# Designing a minibinder against a bacterial nuclease-domain protein

The target is a bacterial Phage-Barnase-EndoU-ColicinE5/D-RelE like nuclease 2 domain-containing protein.

Target sequence: MDTVISVDGVPIRLTEERWFHIVENLDDMAGHYDDVLETVADPDLVLPGYRGSLIAVRNYGRKRYLFAIYRQVSCDDGFVITAYFDSKINRKRAIWKKT

Starting binder, 64 residues: QDFEDMSLDQWANFELIGPQIIRYYGRKLSKEEVLEIFREKAKEKGFPEWAFEEFKERLNEVYQ

Structure prediction before any mutation:
């Protein structure tokens, strides 16, 4: 299990169980464990997710954006729900942007 | 479980399935047709009723 600090200053855990779920369901995520952590810690932008979850998004080139969906349970705890790559972003929904 | 009748695995699947349906069918089918595809998938996966409403809100942004 590894923990990174979100843009809101909240520690976000990526558990081994959640990582196993991600790679079991999404073939193209294998090998990107550190990229998920990096995306939560240093995104290009953050979007609102369903039911108060947050989506950290980072550009990894070649029209690939990594979306890391996470939840902040309190100011002291959060966790990654899932992650995936996509080529499209709705930037107008962003609630936080780098720069 | 974690949130309003969903397990973590169901929530993760909900977060993945919505964007996939929009990517494959959005703007190629009518909004109503896309909603029916999601409704069928939600029934199959056992998503609660509020998940359909959340997806509908996201779909409206695509078709505005």
């Amino acid at each position: 299990m590894d923990t990174v600090i979100s843009v809101d200053g909240v520690p976000i855990r990526l558990t081994e169980e959640r990582w196993f779920h991600i790679v079991e369901n999404l073939d193209d995520m294998a090998g990107h464990y550190d990229d998920v952590l990096e995306t939560v810690a240093d995104p290009d932008l953050v979007l609102p997710g369903y039911r108060g979850s947050l989506i950290a998004v980072r550009n990894y080139g070649r029209k690939r954006y990594l979306f890391a969906i996470y939840r902040q349970v309190s100011c002291d705890d959060g966790f990654v729900i899932t992650a995936y790559f996509d080529s499209k972003i709705n930037r107008k929904r962003a609630i936080w942007k780098k720069t | 479980q974690d949130f309003e009748d969903m397990s973590l695995d169901q929530w993760a699947n909900f977060e993945l399935i919505g964007p996939q349906i929009i990517r494959y069918y959005g703007r190629k089918l009518s909004k109503e047709e896309v909603l029916e595809i999601f409704r069928e998938k939600a029934k199959e996966k056992g998503f609660p009723e509020w998940a359909f409403e959340e997806f509908k809100e996201r779909l409206n942004e695509v078709y505005q």

The target site includes strand residues such as Tyr50, Ile81, Thr82 and Tyr84, helical Arg18, His21 and Arg93, and loop residues Leu26 and Arg51. All structures and binding effects here are computed, not measured.

Each variant is made from the incumbent, the best design so far, and compared with it. Replacements are always in the binder. The starting design has no reliably predicted placement on the target.

## E15F

Q: What does E15F, in helix 1, do?

A: It ranks worse. Neither the Glu15 nor the Phe15 design docks convincingly, so contacts cannot explain the difference. The start remains the incumbent.

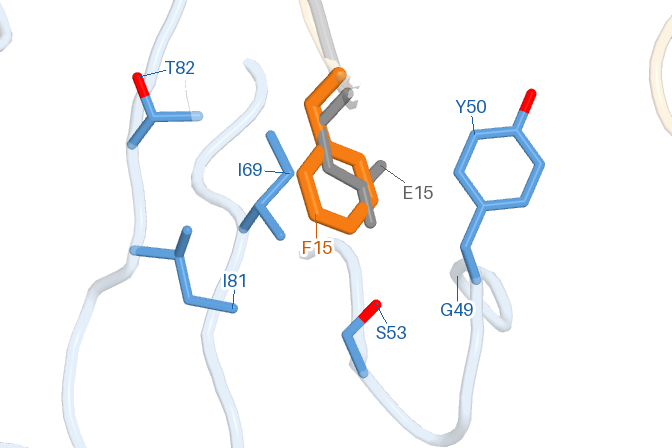
E15F near target Tyr50, Ser53 and Ile69, with the old side chain gray, the new one orange and target residues blue. Each close-up shows one of several predicted models, with close polar atoms joined by dashes; some don't hold up in repeat predictions, and the text doesn't count them.

## L16V and W50D

Q: How do L16V in helix 1 and W50D in helix 3 fare together?

A: Predicted binding is improved, and both are carried forward. A credible pose emerges, with Val16 against target Tyr84 and Asp50 forming a salt bridge to target Arg51. Charge pairing may help orient the binder, though neither replacement is tested alone.

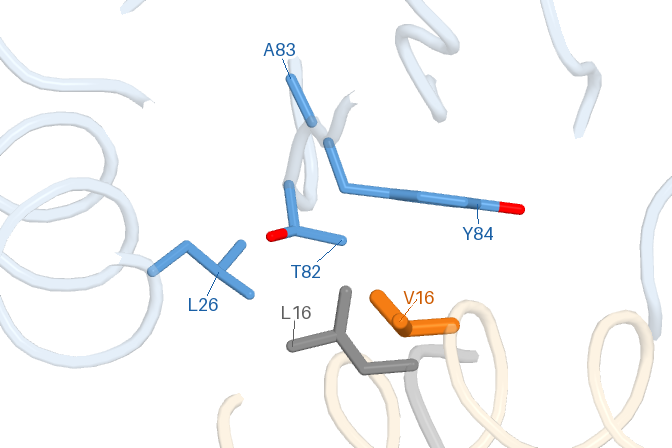
L16V with target Leu26, Thr82 and Tyr84.

## F14V

Q: What follows from F14V in helix 1?

A: Predicted affinity decreases sharply. Phe14 rests against target Tyr50, whereas the valine variant has no dependable pose. Valine probably cannot reproduce the contact between aromatic rings.

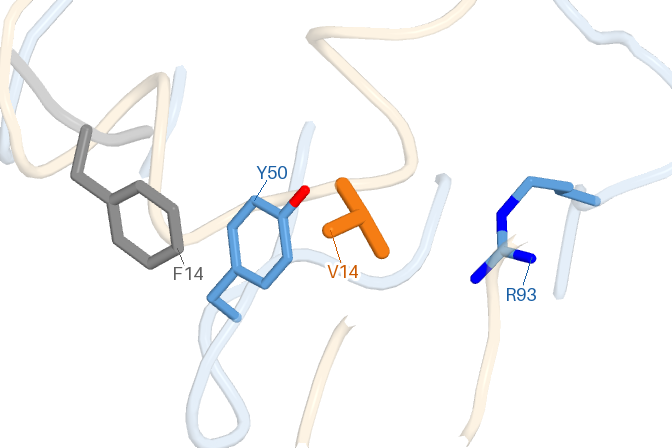
F14V overlaid on the earlier pose, with target Tyr50 and Arg93.

## N13I

Q: How does N13I, in helix 1, compare?

A: It ranks far worse. Asn13 has no persistent target partner, yet with isoleucine the binder's placement becomes uncertain. The contacts leave this unexplained.

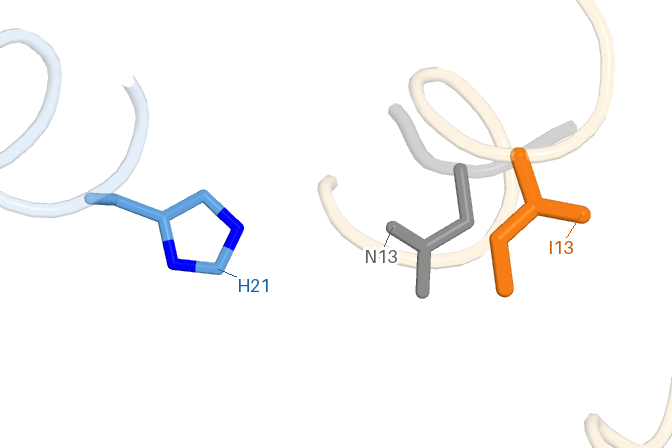
N13I beside target His21.

## W11F and Q20R

Q: What happens when helix 1 takes W11F and Q20R?

A: Predicted binding is greatly reduced. In the incumbent, Trp11 lies against target Tyr50, Arg51 and Ile81, and Gln20 against target Tyr84. The variant cannot be placed reliably. The smaller ring or the added positive charge could be responsible.

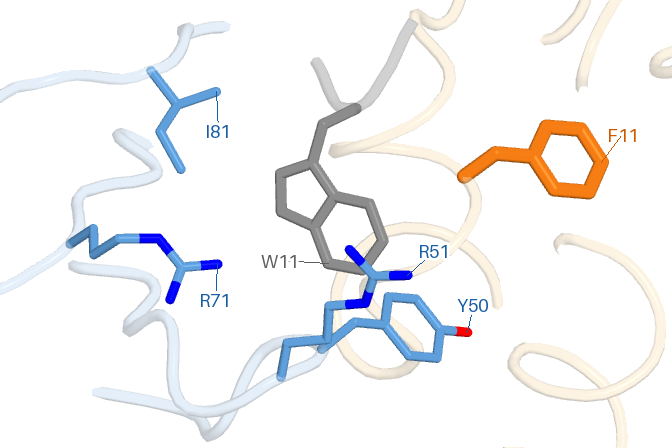
W11F overlaid on the earlier pose, with target Tyr50, Arg51, Arg71 and Ile81.

## K28F and R58D

Q: What is the effect of K28F in a loop with R58D in helix 3?

A: The variant is far inferior by the score, and its pose is doubtful. Lys28 and Arg58 sit near like charges, target Lys88 and Arg93 respectively. However, Arg58 also hydrogen-bonds to the target's Gly49 backbone and leans on its Tyr50 and Arg93. Losing that reach may outweigh any relief from repulsion, although K28F could contribute.

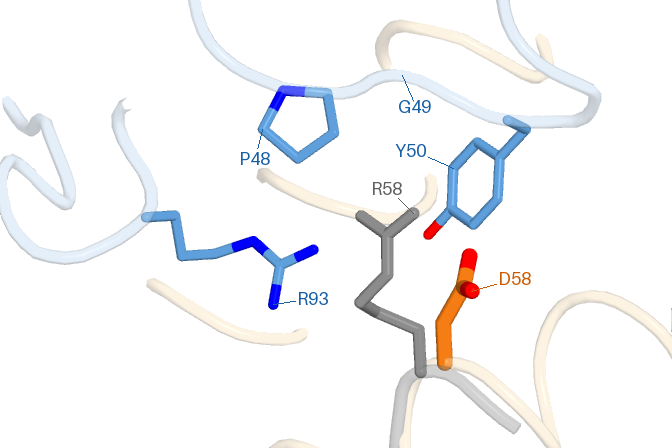
R58D overlaid on the earlier pose, with target Gly49, Tyr50 and Arg93.

## L8H and E15R

Q: Where does the helix 1 pair L8H and E15R rank?

A: It ranks far worse, with no trustworthy pose. Leu8 contacts target Arg18 and Phe79. Glu15 touches target Tyr50 and Ile69 and hydrogen-bonds to the target's Ser53 and Tyr50 backbone. Either disturbed hydrophobic packing or the charge reversal might explain the drop.

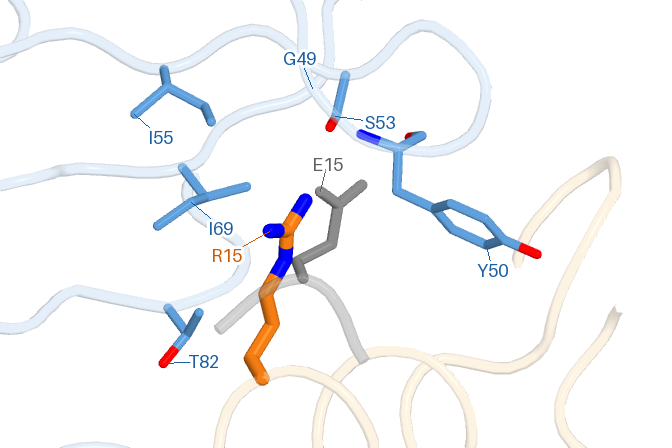
E15R with target Tyr50, Ser53 and Ile69.

## D50Q

Q: How does D50Q in helix 3 affect predicted binding?

A: It is essentially unchanged, and Asp50 stays. Gln50 only grazes target Arg51, but binder Asp5 and Glu54 now form salt bridges with that arginine, while binder Asp2 pairs with target Arg71. Other acidic residues appear able to cover for the lost bridge.

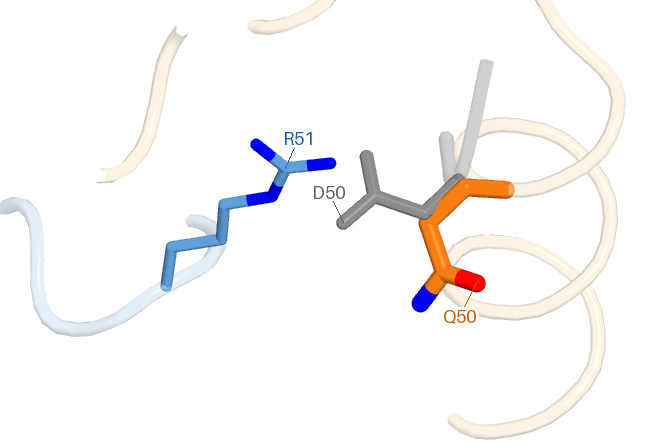
D50Q beside target Arg51.

## L8R

Q: What does L8R do on its own?

A: Predicted affinity decreases steeply. Leu8 nestles against target Arg18 and Phe79, while the arginine variant finds no convincing placement. Together with the L8H variant, this suggests a preference for a nonpolar side chain. Arginine may also be repelled by target Arg18.

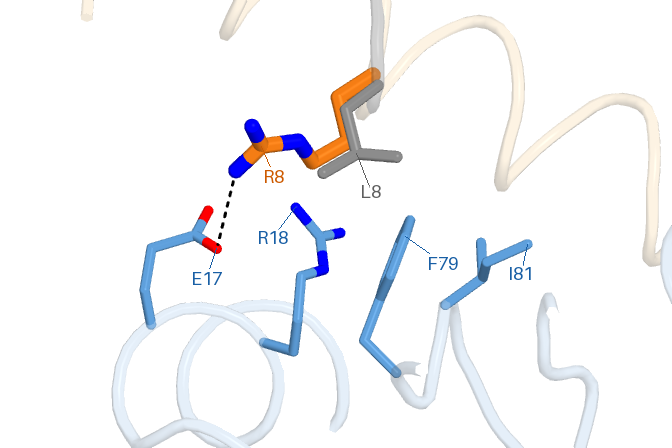
L8R with target Glu17, Arg18 and Phe79.

## F14R and D50E

Q: What comes of combining F14R and D50E?

A: The variant ranks worse. With its pose uncertain, neither Phe14's contact with target Tyr50 nor Asp50's bridge to target Arg51 has a clear successor. Since glutamate keeps the charge and position 50 tolerates glutamine, losing the ring is the likelier cause.

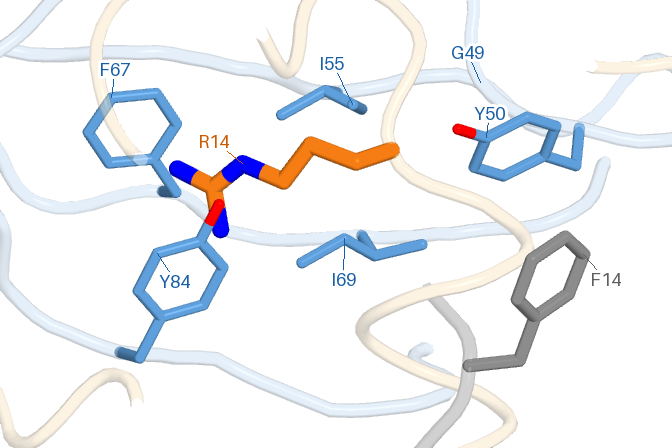
F14R overlaid on the earlier pose, with target Tyr50, Ile69 and Tyr84.

## F55I

Q: How does F55I, in helix 3, fare?

A: Predicted binding is much reduced. Phe55 only brushes target Tyr50, so its interface contact hardly explains why the isoleucine variant lacks a reliable pose. The ring may instead support the binder's own fold.

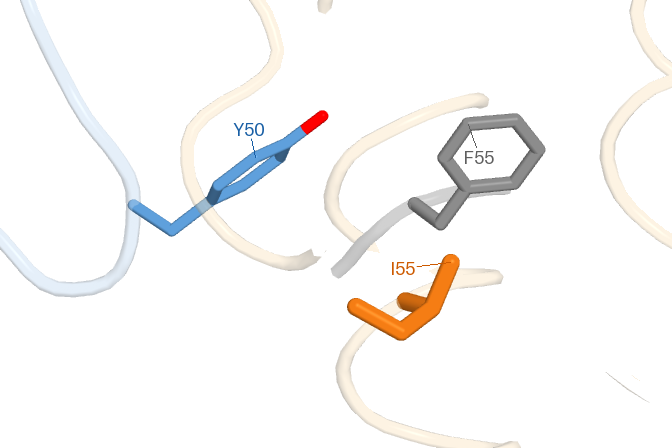
F55I overlaid on the earlier pose, with target Tyr50.

## D9Q

Q: What is the result of D9Q in helix 1?

A: It ranks about the same, so Asp9 stays. Aspartate forms a salt bridge with target Arg18 and both touches and hydrogen-bonds to target His21, but lies near target Glu17. Gln9 hydrogen-bonds to target Arg18. Lost attraction and relieved repulsion may roughly cancel.

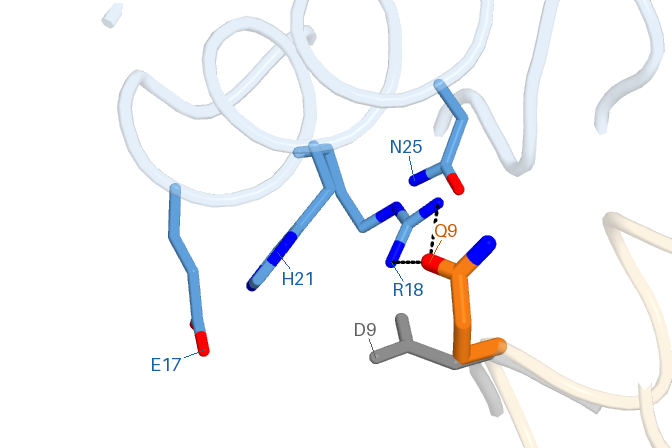
D9Q with target Glu17, Arg18 and His21.

## F3I and P19A

Q: What do F3I, in the opening loop, and P19A, in helix 1, do together?

A: Predicted affinity increases, making this the incumbent. Position 3 has no lasting target contact before or after. Pro19 meets target Tyr50, whereas Ala19 meets target Tyr84. Binder Val16 gains contact with target Leu26, and binder Glu61 with target Asn90 and Arg93. Hydrogen bonds from Glu15 to target Ser53 and from Arg58 to target Gly49 disappear. Removing proline plausibly regularizes the helix, but its effect is not isolated.

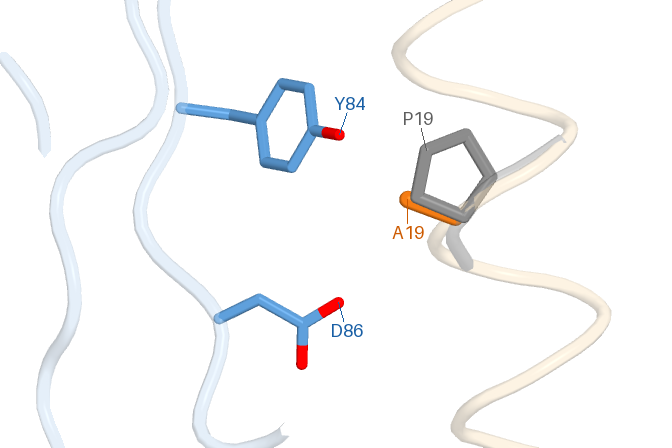
P19A with target Tyr84 and Asp86, the old binder overlaid on the new pose.

## A12L and E61H

Q: How does A12L in helix 1 fare with E61H in helix 3?

A: The pair is far inferior by the score, and docking becomes uncertain. Ala12 sits against target Thr82, while Glu61 hydrogen-bonds to target Asn90 and touches target Arg93. Leucine may crowd a tight spot, or histidine may suit those polar partners less well.

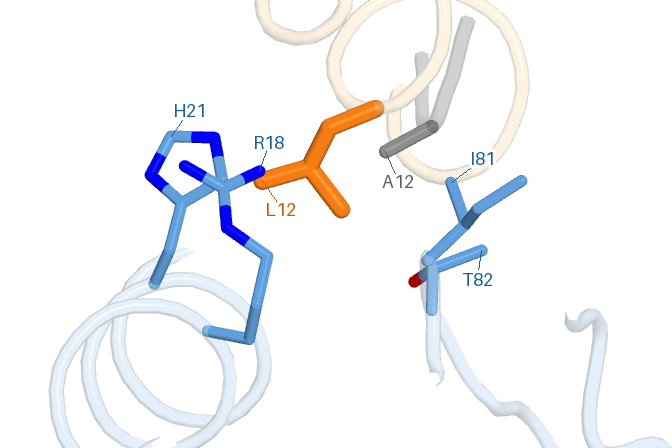
A12L with target His21, Ile81 and Thr82.

## V16Q

Q: What happens with V16Q in helix 1?

A: It ranks better and becomes the incumbent. Val16 touches target Leu26 and Tyr84. Gln16 keeps the former contact and hydrogen-bonds to target Thr82, suggesting that a longer side chain with a polar tip suits this mixed surface. Elsewhere, binder Asp5 pairs with target Arg51, Ala12 reaches target Ile81, and Asn13 takes over from Asp9 in hydrogen-bonding to target His21.

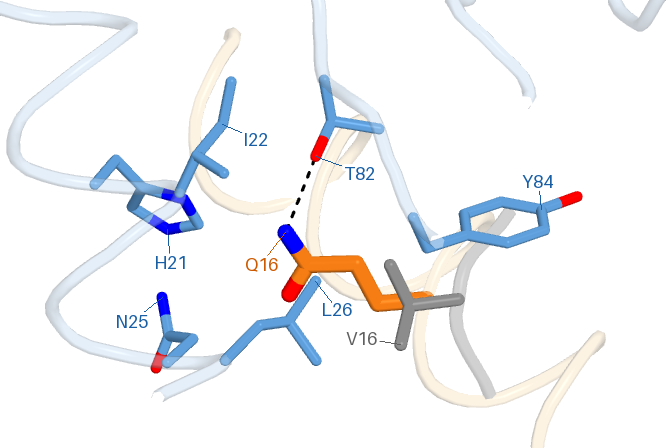
V16Q with target Leu26, Thr82 and Tyr84.

## F14L and E15Q

Q: How do the neighboring replacements F14L and E15Q compare with the incumbent?

A: Predicted binding is greatly reduced. Leu14 loses Phe14's hold on target Tyr50. Gln15 keeps Glu15's contact with target Ile69 but trades target Thr82 for Tyr84. The binder shifts, its Met6 backbone hydrogen-bonding to target Tyr50 and Arg51, while its Leu8, Asp9 and Trp11 leave target Phe79, His21 and Arg51 respectively. The missing ring fits the earlier results at position 14, though E15Q may share responsibility.

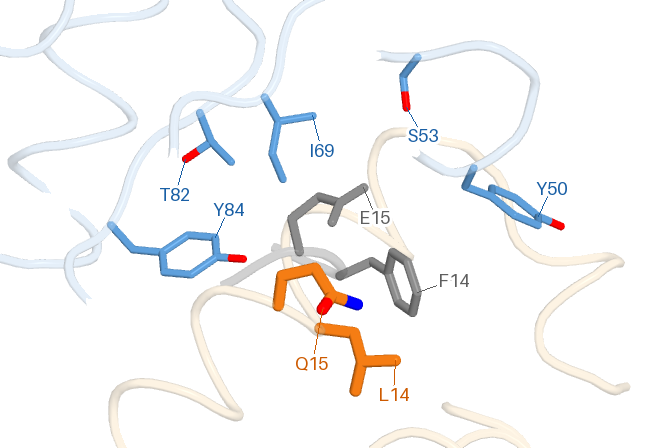
F14L and E15Q with target Tyr50, Ile69, Thr82 and Tyr84.

## The resulting design

The V16Q variant is best overall. It differs from the start by F3I, L16Q, P19A and W50D, ranks far better, and has a confidently predicted interface.

Final sequence: QDIEDMSLDQWANFEQIGAQIIRYYGRKLSKEEVLEIFREKAKEKGFPEDAFEEFKERLNEVYQ

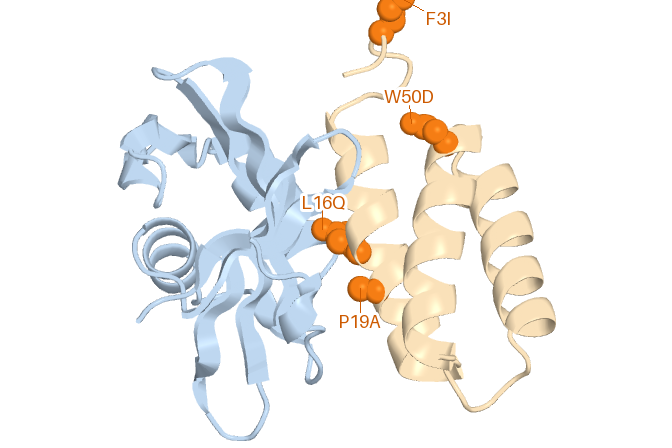
The final complex, with the target pale blue, the binder pale orange and side chains that differ from the start as orange spheres.

## What this target wants

The predictions favor an interface carried mainly by binder helix 1. It presents nonpolar Leu8 to target Phe79, aromatic Trp11 and Phe14 to target Tyr50, and the amide of Gln16 to target Thr82. Small Ala12 and Ala19 fit against target strands, although their evidence, like that for Trp11, comes from paired replacements. Around this core, acidic side chains meet target arginines: binder Glu4 with Arg71, Asp5 and Asp50 with Arg51, Asp9 with Arg18, and Glu61 with Arg93. Glutamine is tolerated at binder position 9 or 50.

The predictions disfavor positive charge at binder position 8, loss of the ring at 14, and every tested variant that replaces Glu15. They also argue against isoleucine at 13 or 55, where sparse target contact does not make a residue safe to replace.